Student: The target is the two component sensor and regulator histidine kinase response regulator from Legionella israelensis.

Target sequence: MHLLIVEDNSFNANCLQRLLETVSNDLKINLVNNSTEASSMIKSNPPDCIILDGDLGVTDGLNCHGPALAEVIWQHYPHMHIIAWTDSEAMRQAFKAVYNLHGKSFNEYCCWPKIVSQERLHKSMAYFNQQFHSVRKNPVAEDVFYLNTIG

Starting minibinder: LKGKTKGMSPAELYKVYAKEIEKMDAETGPDDDNYQQKLIDIANDAVDDLKEKLPKKEAAELLKKFQKLGMEYTEGFEKRRKEYERRKKQ

Folding the sequences together gives this model.
Amino acid sequence: MHLLIVEDNSFNANCLQRLLETVSNDLKINLVNNSTEASSMIKSNPPDCIILDGDLGVTDGLNCHGPALAEVIWQHYPHMHIIAWTDSEAMRQAFKAVYNLHGKSFNEYCCWPKIVSQERLHKSMAYFNQQFHSVRKNPVAEDVFYLNTIG
Amino acid sequence: LKGKTKGMSPAELYKVYAKEIEKMDAETGPDDDNYQQKLIDIANDAVDDLKEKLPKKEAAELLKKFQKLGMEYTEGFEKRRKEYERRKKQ
Repeated sequence: MHLLIVEDNSFNANCLQRLLETVSNDLKINLVNNSTEASSMIKSNPPDCIILDGDLGVTDGLNCHGPALAEVIWQHYPHMHIIAWTDSEAMRQAFKAVYNLHGKSFNEYCCWPKIVSQERLHKSMAYFNQQFHSVRKNPVAEDVFYLNTIG
Repeated sequence: LKGKTKGMSPAELYKVYAKEIEKMDAETGPDDDNYQQKLIDIANDAVDDLKEKLPKKEAAELLKKFQKLGMEYTEGFEKRRKEYERRKKQ
């Protein structure tokens, strides 16, 4: 599974990468620090899932923050899996609005606090990995995750 | 530093590497462009020690403590850098 982390704080991005490595040995992780690098990476080497920080350095000429970048990504890649990664309630609500606009479920698997539990990581990775296999195969009806959210 | 941490508990490892962060912070001026990388290097040394010595679950818990600590030090550095840039404009 190929993950792209988009976070302007390199220390936070490194910590998340190292934490993800504790839950799976089968991850390819790329880190980018701004929306411009993210756009280039998505074009040249599209990830399976993108983890977006809410604040992406609003001074980078694209004036992007995580919700704005998610909007642009889904306009070009309608099936991209995106995880909102923020401690800000205001930013969470902004992400939720973009998810709803694009018909995406906004749940605990796709919305993380900055310091993420190992349990949340396991469940989210299993959820998104199952989404990949469902697209490539015709699974039996009971392979769908049972979520407490509308999805 | 790895050779000096042999046999340490998770709490002892945390204290050793937290002190390394504190020392790095005290020695690093607000004009330094490598603060984040210095934090990363210390945290990665700690995680490498943890992975060699501890179960994955304990290593992950300690990494979360380092992330929280590093976020606090980053915030402090950013405040000092912002003040430095403001005064430099004078």

Tutor: Every structure and binding outcome here comes from computation, with no experimental measurement behind it.

Student: What does Q67→L do in the binder's third helix?

Tutor: The design ranks lower, so the start remains the baseline. Q67 lies against the target's C15 and I115 and hydrogen-bonds to the backbone of its K114. Leucine keeps the nonpolar contacts but cannot make that bond, which suggests this site values a polar tip.

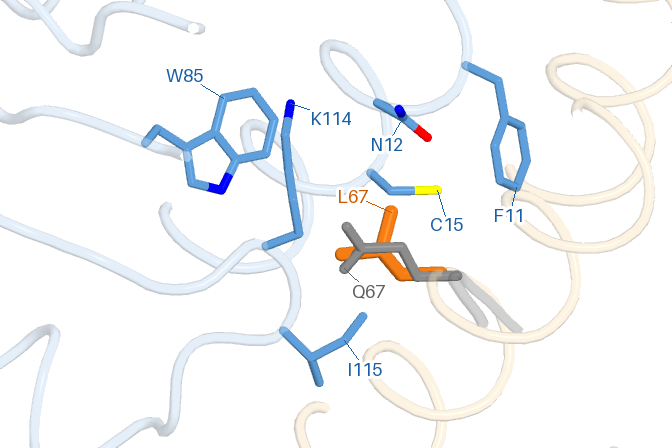
Q67→L near the target's C15, K114 and I115, with the old side chain gray, the new one orange and target residues blue. Throughout, dashed lines are the polar contacts of just the one model drawn; the text goes by what most predictions agree on, which may be fewer bonds.

Student: How about Q36→N and L39→I in helix 2, with K57→L in helix 3?

Tutor: That step ranks lower and is dropped. The shorter N36 loses glutamine's hydrogen bond to the backbone of the target's F11, while I39 still meets F11. L57 gives up a faint contact with the target's Q118. The lost bond may matter, but the three swaps cannot be separated.

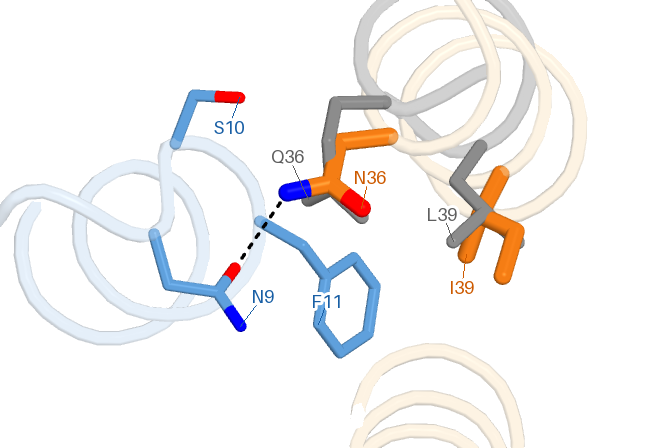
Q36→N and L39→I beside the target's N9, S10 and F11.

Student: And T74→S, in helix 3?

Tutor: It ranks higher and becomes the baseline. Threonine only grazes the target's N9, whereas serine hydrogen-bonds to it and rests against F11. Shedding a methyl group may let the hydroxyl settle closer. The binder's E78 also bonds to N9, and its K51 to the target's T22, although Q36 and L63 lose contacts.

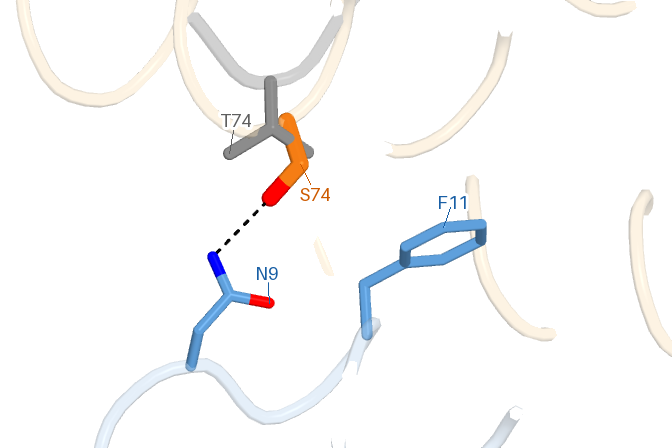
T74→S next to the target's N9 and F11.

Student: What comes of L39→W with K64→M, in helix 3?

Tutor: The pair ranks far lower, and neither is kept. M64 trades lysine's contact with the target's I115 for L19 and S117. W39 still touches the target's F11, but the binder's A43 and S74 no longer do. Tryptophan may crowd that ring, though methionine could share the blame.

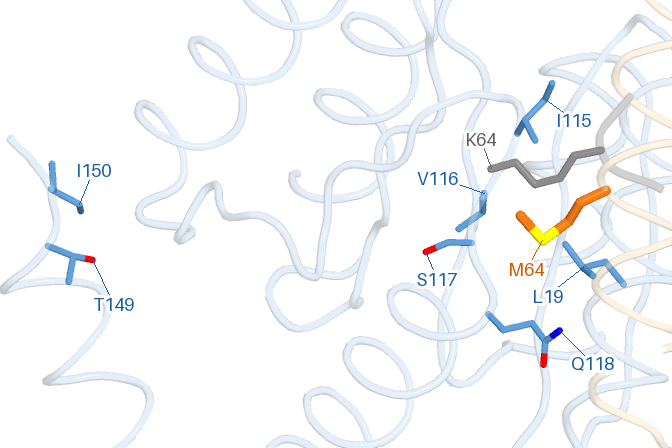
K64→M among the target's L19, I115 and S117.

Student: Suppose we take A43→V and K51→Q in helix 2, plus G70→Y in helix 3.

Tutor: The ranking falls far lower, with no reliable binding arrangement predicted. In the baseline, which stays, A43 and G70 both lie by the target's F11, and K51 bonds to T22. Enlarging two small residues may leave too little room for F11's ring.

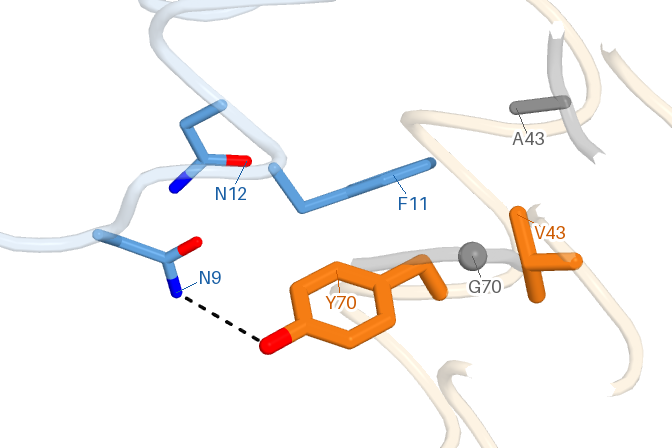
G70→Y and A43→V near the target's N9, F11 and N12.

Student: What about I40→A and D48→E in helix 2, with G70→R?

Tutor: This also ranks far lower and is discarded, as the binder's placement becomes uncertain. I40 covers the target's S10, F11 and N14, a surface alanine is probably too small to span. D48 forms a salt bridge with the target's R18, and glutamate keeps the charge but changes the reach. Arginine adds bulk near F11. Any of these could contribute.

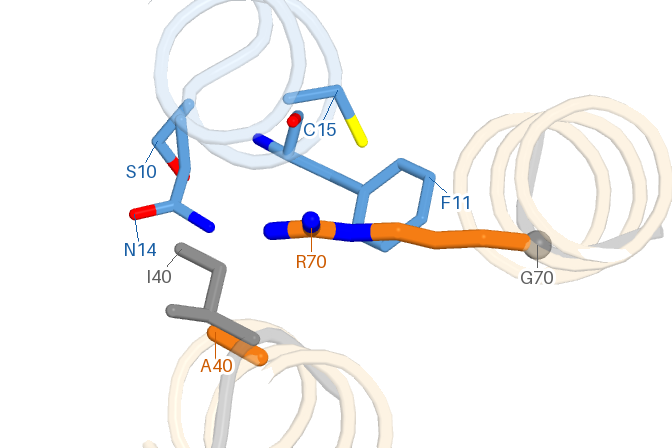
I40→A and G70→R laid onto the earlier design's pose, by the target's S10, F11, N14 and C15.

Student: How do N44→D and V47→L in helix 2 fare alongside K64→L?

Tutor: Together they rank higher, and all three enter the baseline. D44 keeps asparagine's hydrogen bond to the target's N14 and makes a salt bridge with R18, while the binder's D48 loses its own. L47 lies along R18, as valine did. L64 reaches the target's L19 as well as I115, a natural match for those hydrophobic residues. The binder's K57 and E61 also gain hydrogen bonds to Q118. No one swap can claim the gain.

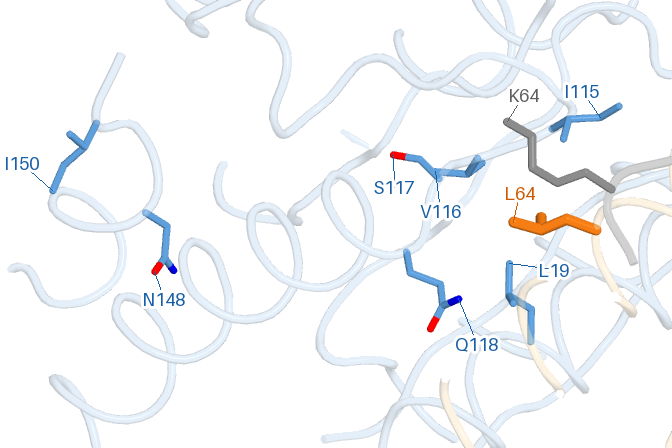
K64→L beside the target's L19, I115 and Q118.

Student: What happens with M71→K, in helix 3?

Tutor: Far lower is where it ranks, so methionine stays. M71 nestles against the target's K114 and I115, while lysine merely brushes F11, N12 and K114. The binder's Q67 also loses I115, and E61 its bond to Q118. The likely cost is replacing hydrophobic contact with a positive charge near another lysine.

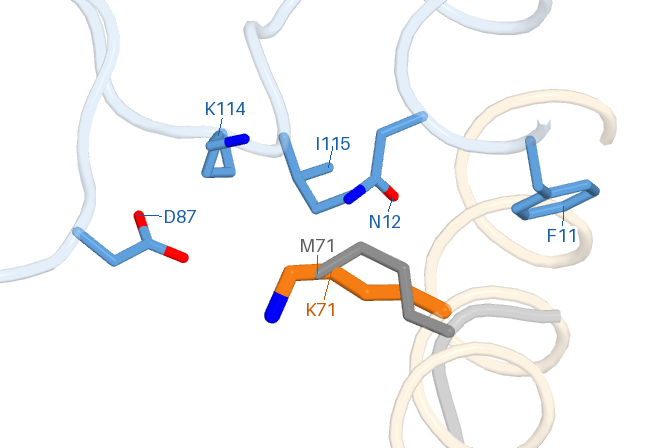
M71→K near the target's F11, N12, K114 and I115.

Student: And A43→L, K51→N and L64→I together?

Tutor: They rank lower, leaving the baseline alone. L43 gains contact with the target's F11 and C15, and N51 stays as marginal to T22 as lysine was. But I64 holds L19 without I115, and the binder's D44 loses its bond to N14. Those losses may outweigh the added packing.

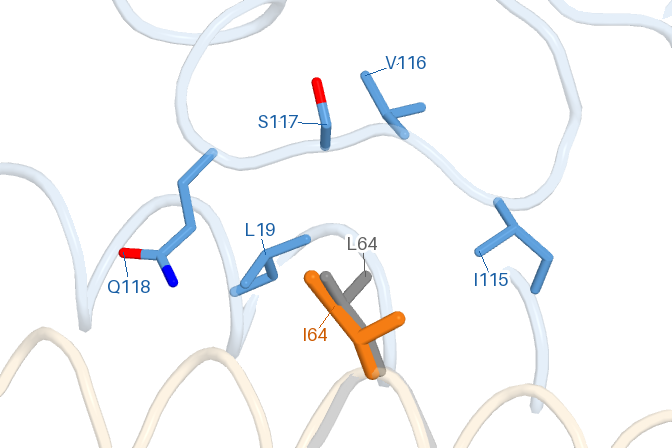
L64→I by the target's L19 and I115.

Student: What does K57→Q with G70→I give?

Tutor: A design that ranks far lower, with no dependable docked structure, so it is set aside. K57 bonds to the target's Q118 through a backbone hydrogen bond, which glutamine could in principle keep. That points toward crowding of F11 at position 70. All three replacements of this glycine leave the pose uncertain, though each comes with other swaps.

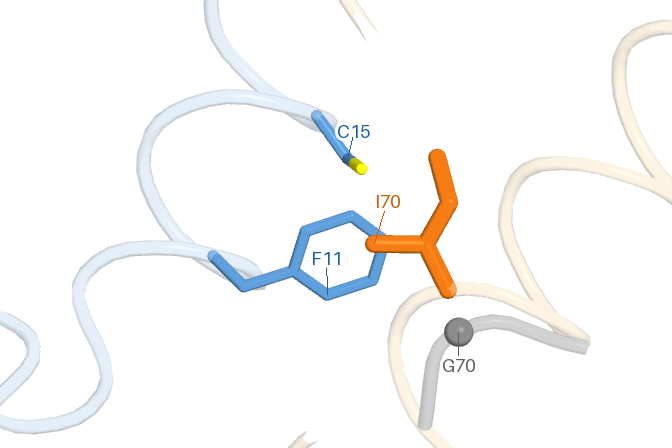
G70→I laid onto the earlier design's pose, near the target's F11 and C15.

Student: How about K56→E, E61→N and L64→F, all in helix 3?

Tutor: These rank far lower and are not retained. E56 loses lysine's light touch on the target's T22 and N25, and N61 loses glutamate's bond to Q118. F64 meets I115 but not L19. The binder's K57 and A60 also let go of Q118, so this end of the helix seems to loosen, despite new contacts around the target's F11.

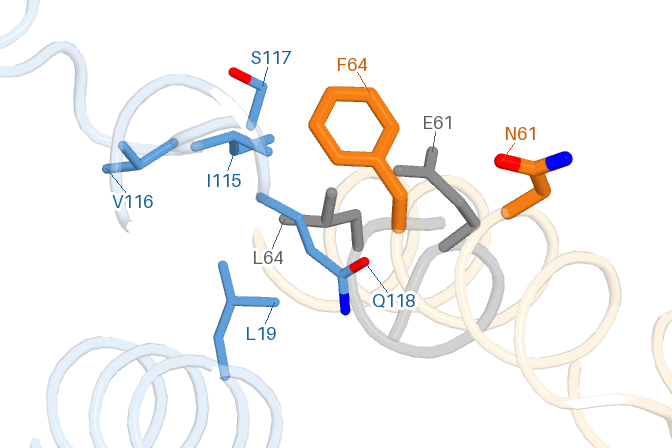
L64→F and E61→N near the target's L19, I115 and Q118.

Student: What of L39→M, K56→Q and A60→L?

Tutor: The ranking is about level, and the baseline holds. M39 keeps the contact with the target's F11, and Q56 bonds to the backbone of T22. L60 adds L19 and T22 to alanine's contact with Q118. Meanwhile the binder's E61 and S74 lose their hydrogen bonds and L64 loses L19, so gains and losses plausibly cancel.

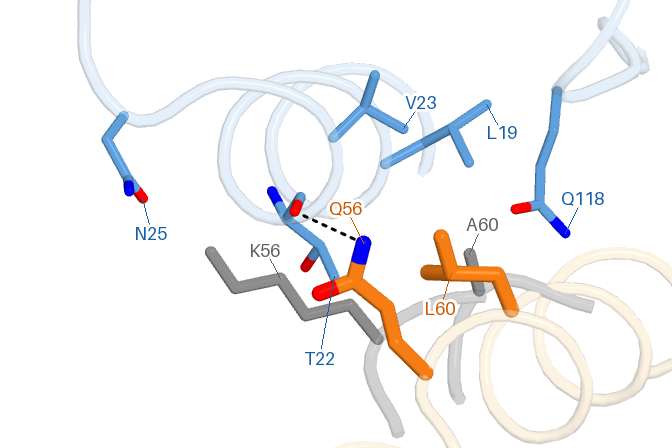
A60→L and K56→Q by the target's L19, T22 and Q118.

Student: What do L63→F and Q67→Y do in helix 3?

Tutor: The design ranks higher, and both join the baseline. F63 keeps leucine's contact with the target's R18 and exchanges L19 for C15. Y67 retains C15 and I115, adds F11 and N12, and hydrogen-bonds to N12 in place of the K114 backbone. Tyrosine offers a broad ring plus the polar tip that leucine lacked here, which may explain the gain, though F63 could contribute too.

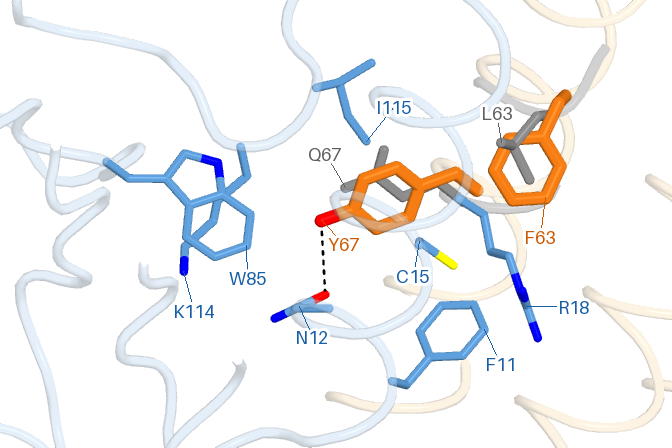
Q67→Y and L63→F among the target's F11, N12, C15, R18 and I115.

Student: And K56→F on its own?

Tutor: That ranks lower, so lysine remains. In this baseline K56 hydrogen-bonds to the target's N25. Phenylalanine leans on T22 instead, and the binder's K57 and E61 lose hold of Q118. New packing on the target's L19 and T22 apparently cannot make up for those polar contacts.

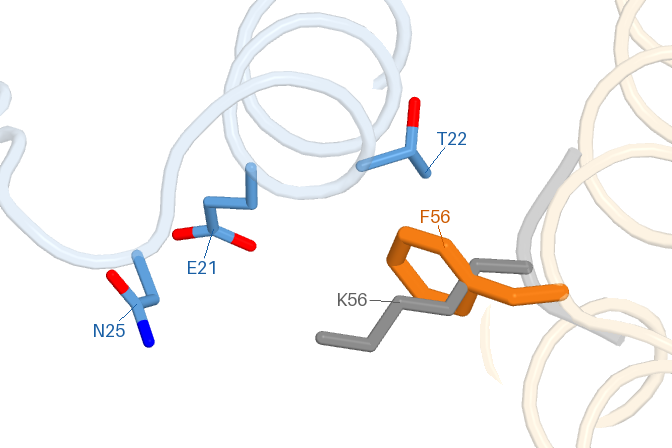
K56→F near the target's E21, T22 and N25.

Student: What about L47→N with L64→W?

Tutor: It ranks far lower, and the baseline is unchanged. N47 hardly reaches the target's R18, which leucine lay against. W64 extends from L19 to I115, V116 and S117, even bonding to V116's backbone, yet the binder's K57, A60 and E61 all lose Q118. The large ring may push that stretch away, though the weaker R18 contact could matter as much.

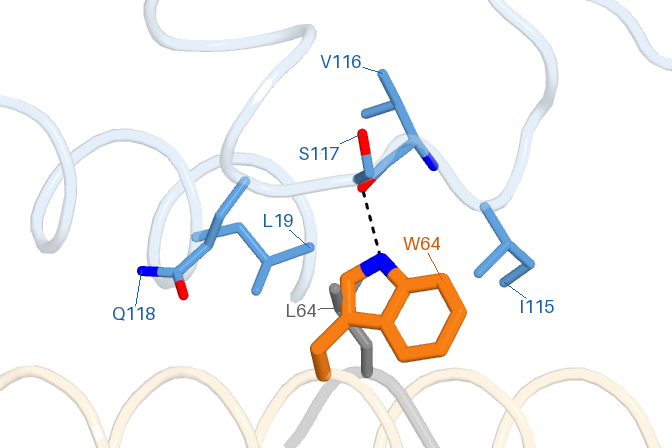
L64→W beside the target's L19, I115, V116, S117 and Q118.

Student: Which design is best overall?

Tutor: The one carrying N44→D, V47→L, L63→F, K64→L, Q67→Y and T74→S. It ranks far higher than the start, and its interface is predicted with confidence.

Final sequence: LKGKTKGMSPAELYKVYAKEIEKMDAETGPDDDNYQQKLIDIADDALDDLKEKLPKKEAAELFLKFYKLGMEYSEGFEKRRKEYERRKKQ

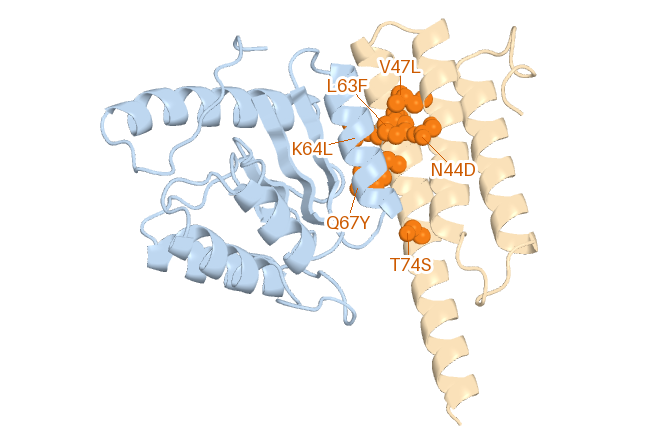
The whole final complex, with the target pale blue, the binder pale orange and side chains that differ from the start as orange spheres.

Student: So what does this target want from a binder?

Tutor: The predictions favor two helices closing around the target's F11 and R18. F11 is met by the binder's hydrophobic L39 and I40, by Y67, whose hydroxyl can bond to N12, and by the small S74, which bonds to N9. R18 suits an acid at binder position 44, with L47 and F63 alongside. The target's L19 and I115 suit nonpolar partners, leucine at 64 and methionine at 71. At the edge, the binder's K56 bonds to N25, while K57, A60 and E61 hold Q118.

The single swaps argue against lysine at 71, leucine at 67 and phenylalanine at 56. More tentatively, the combined steps argue against enlarging A43 or G70, shrinking I40, making 47 polar, or placing large rings at 39 or 64. Extra packing tends not to improve predicted binding when it costs the hydrogen bonds already in place.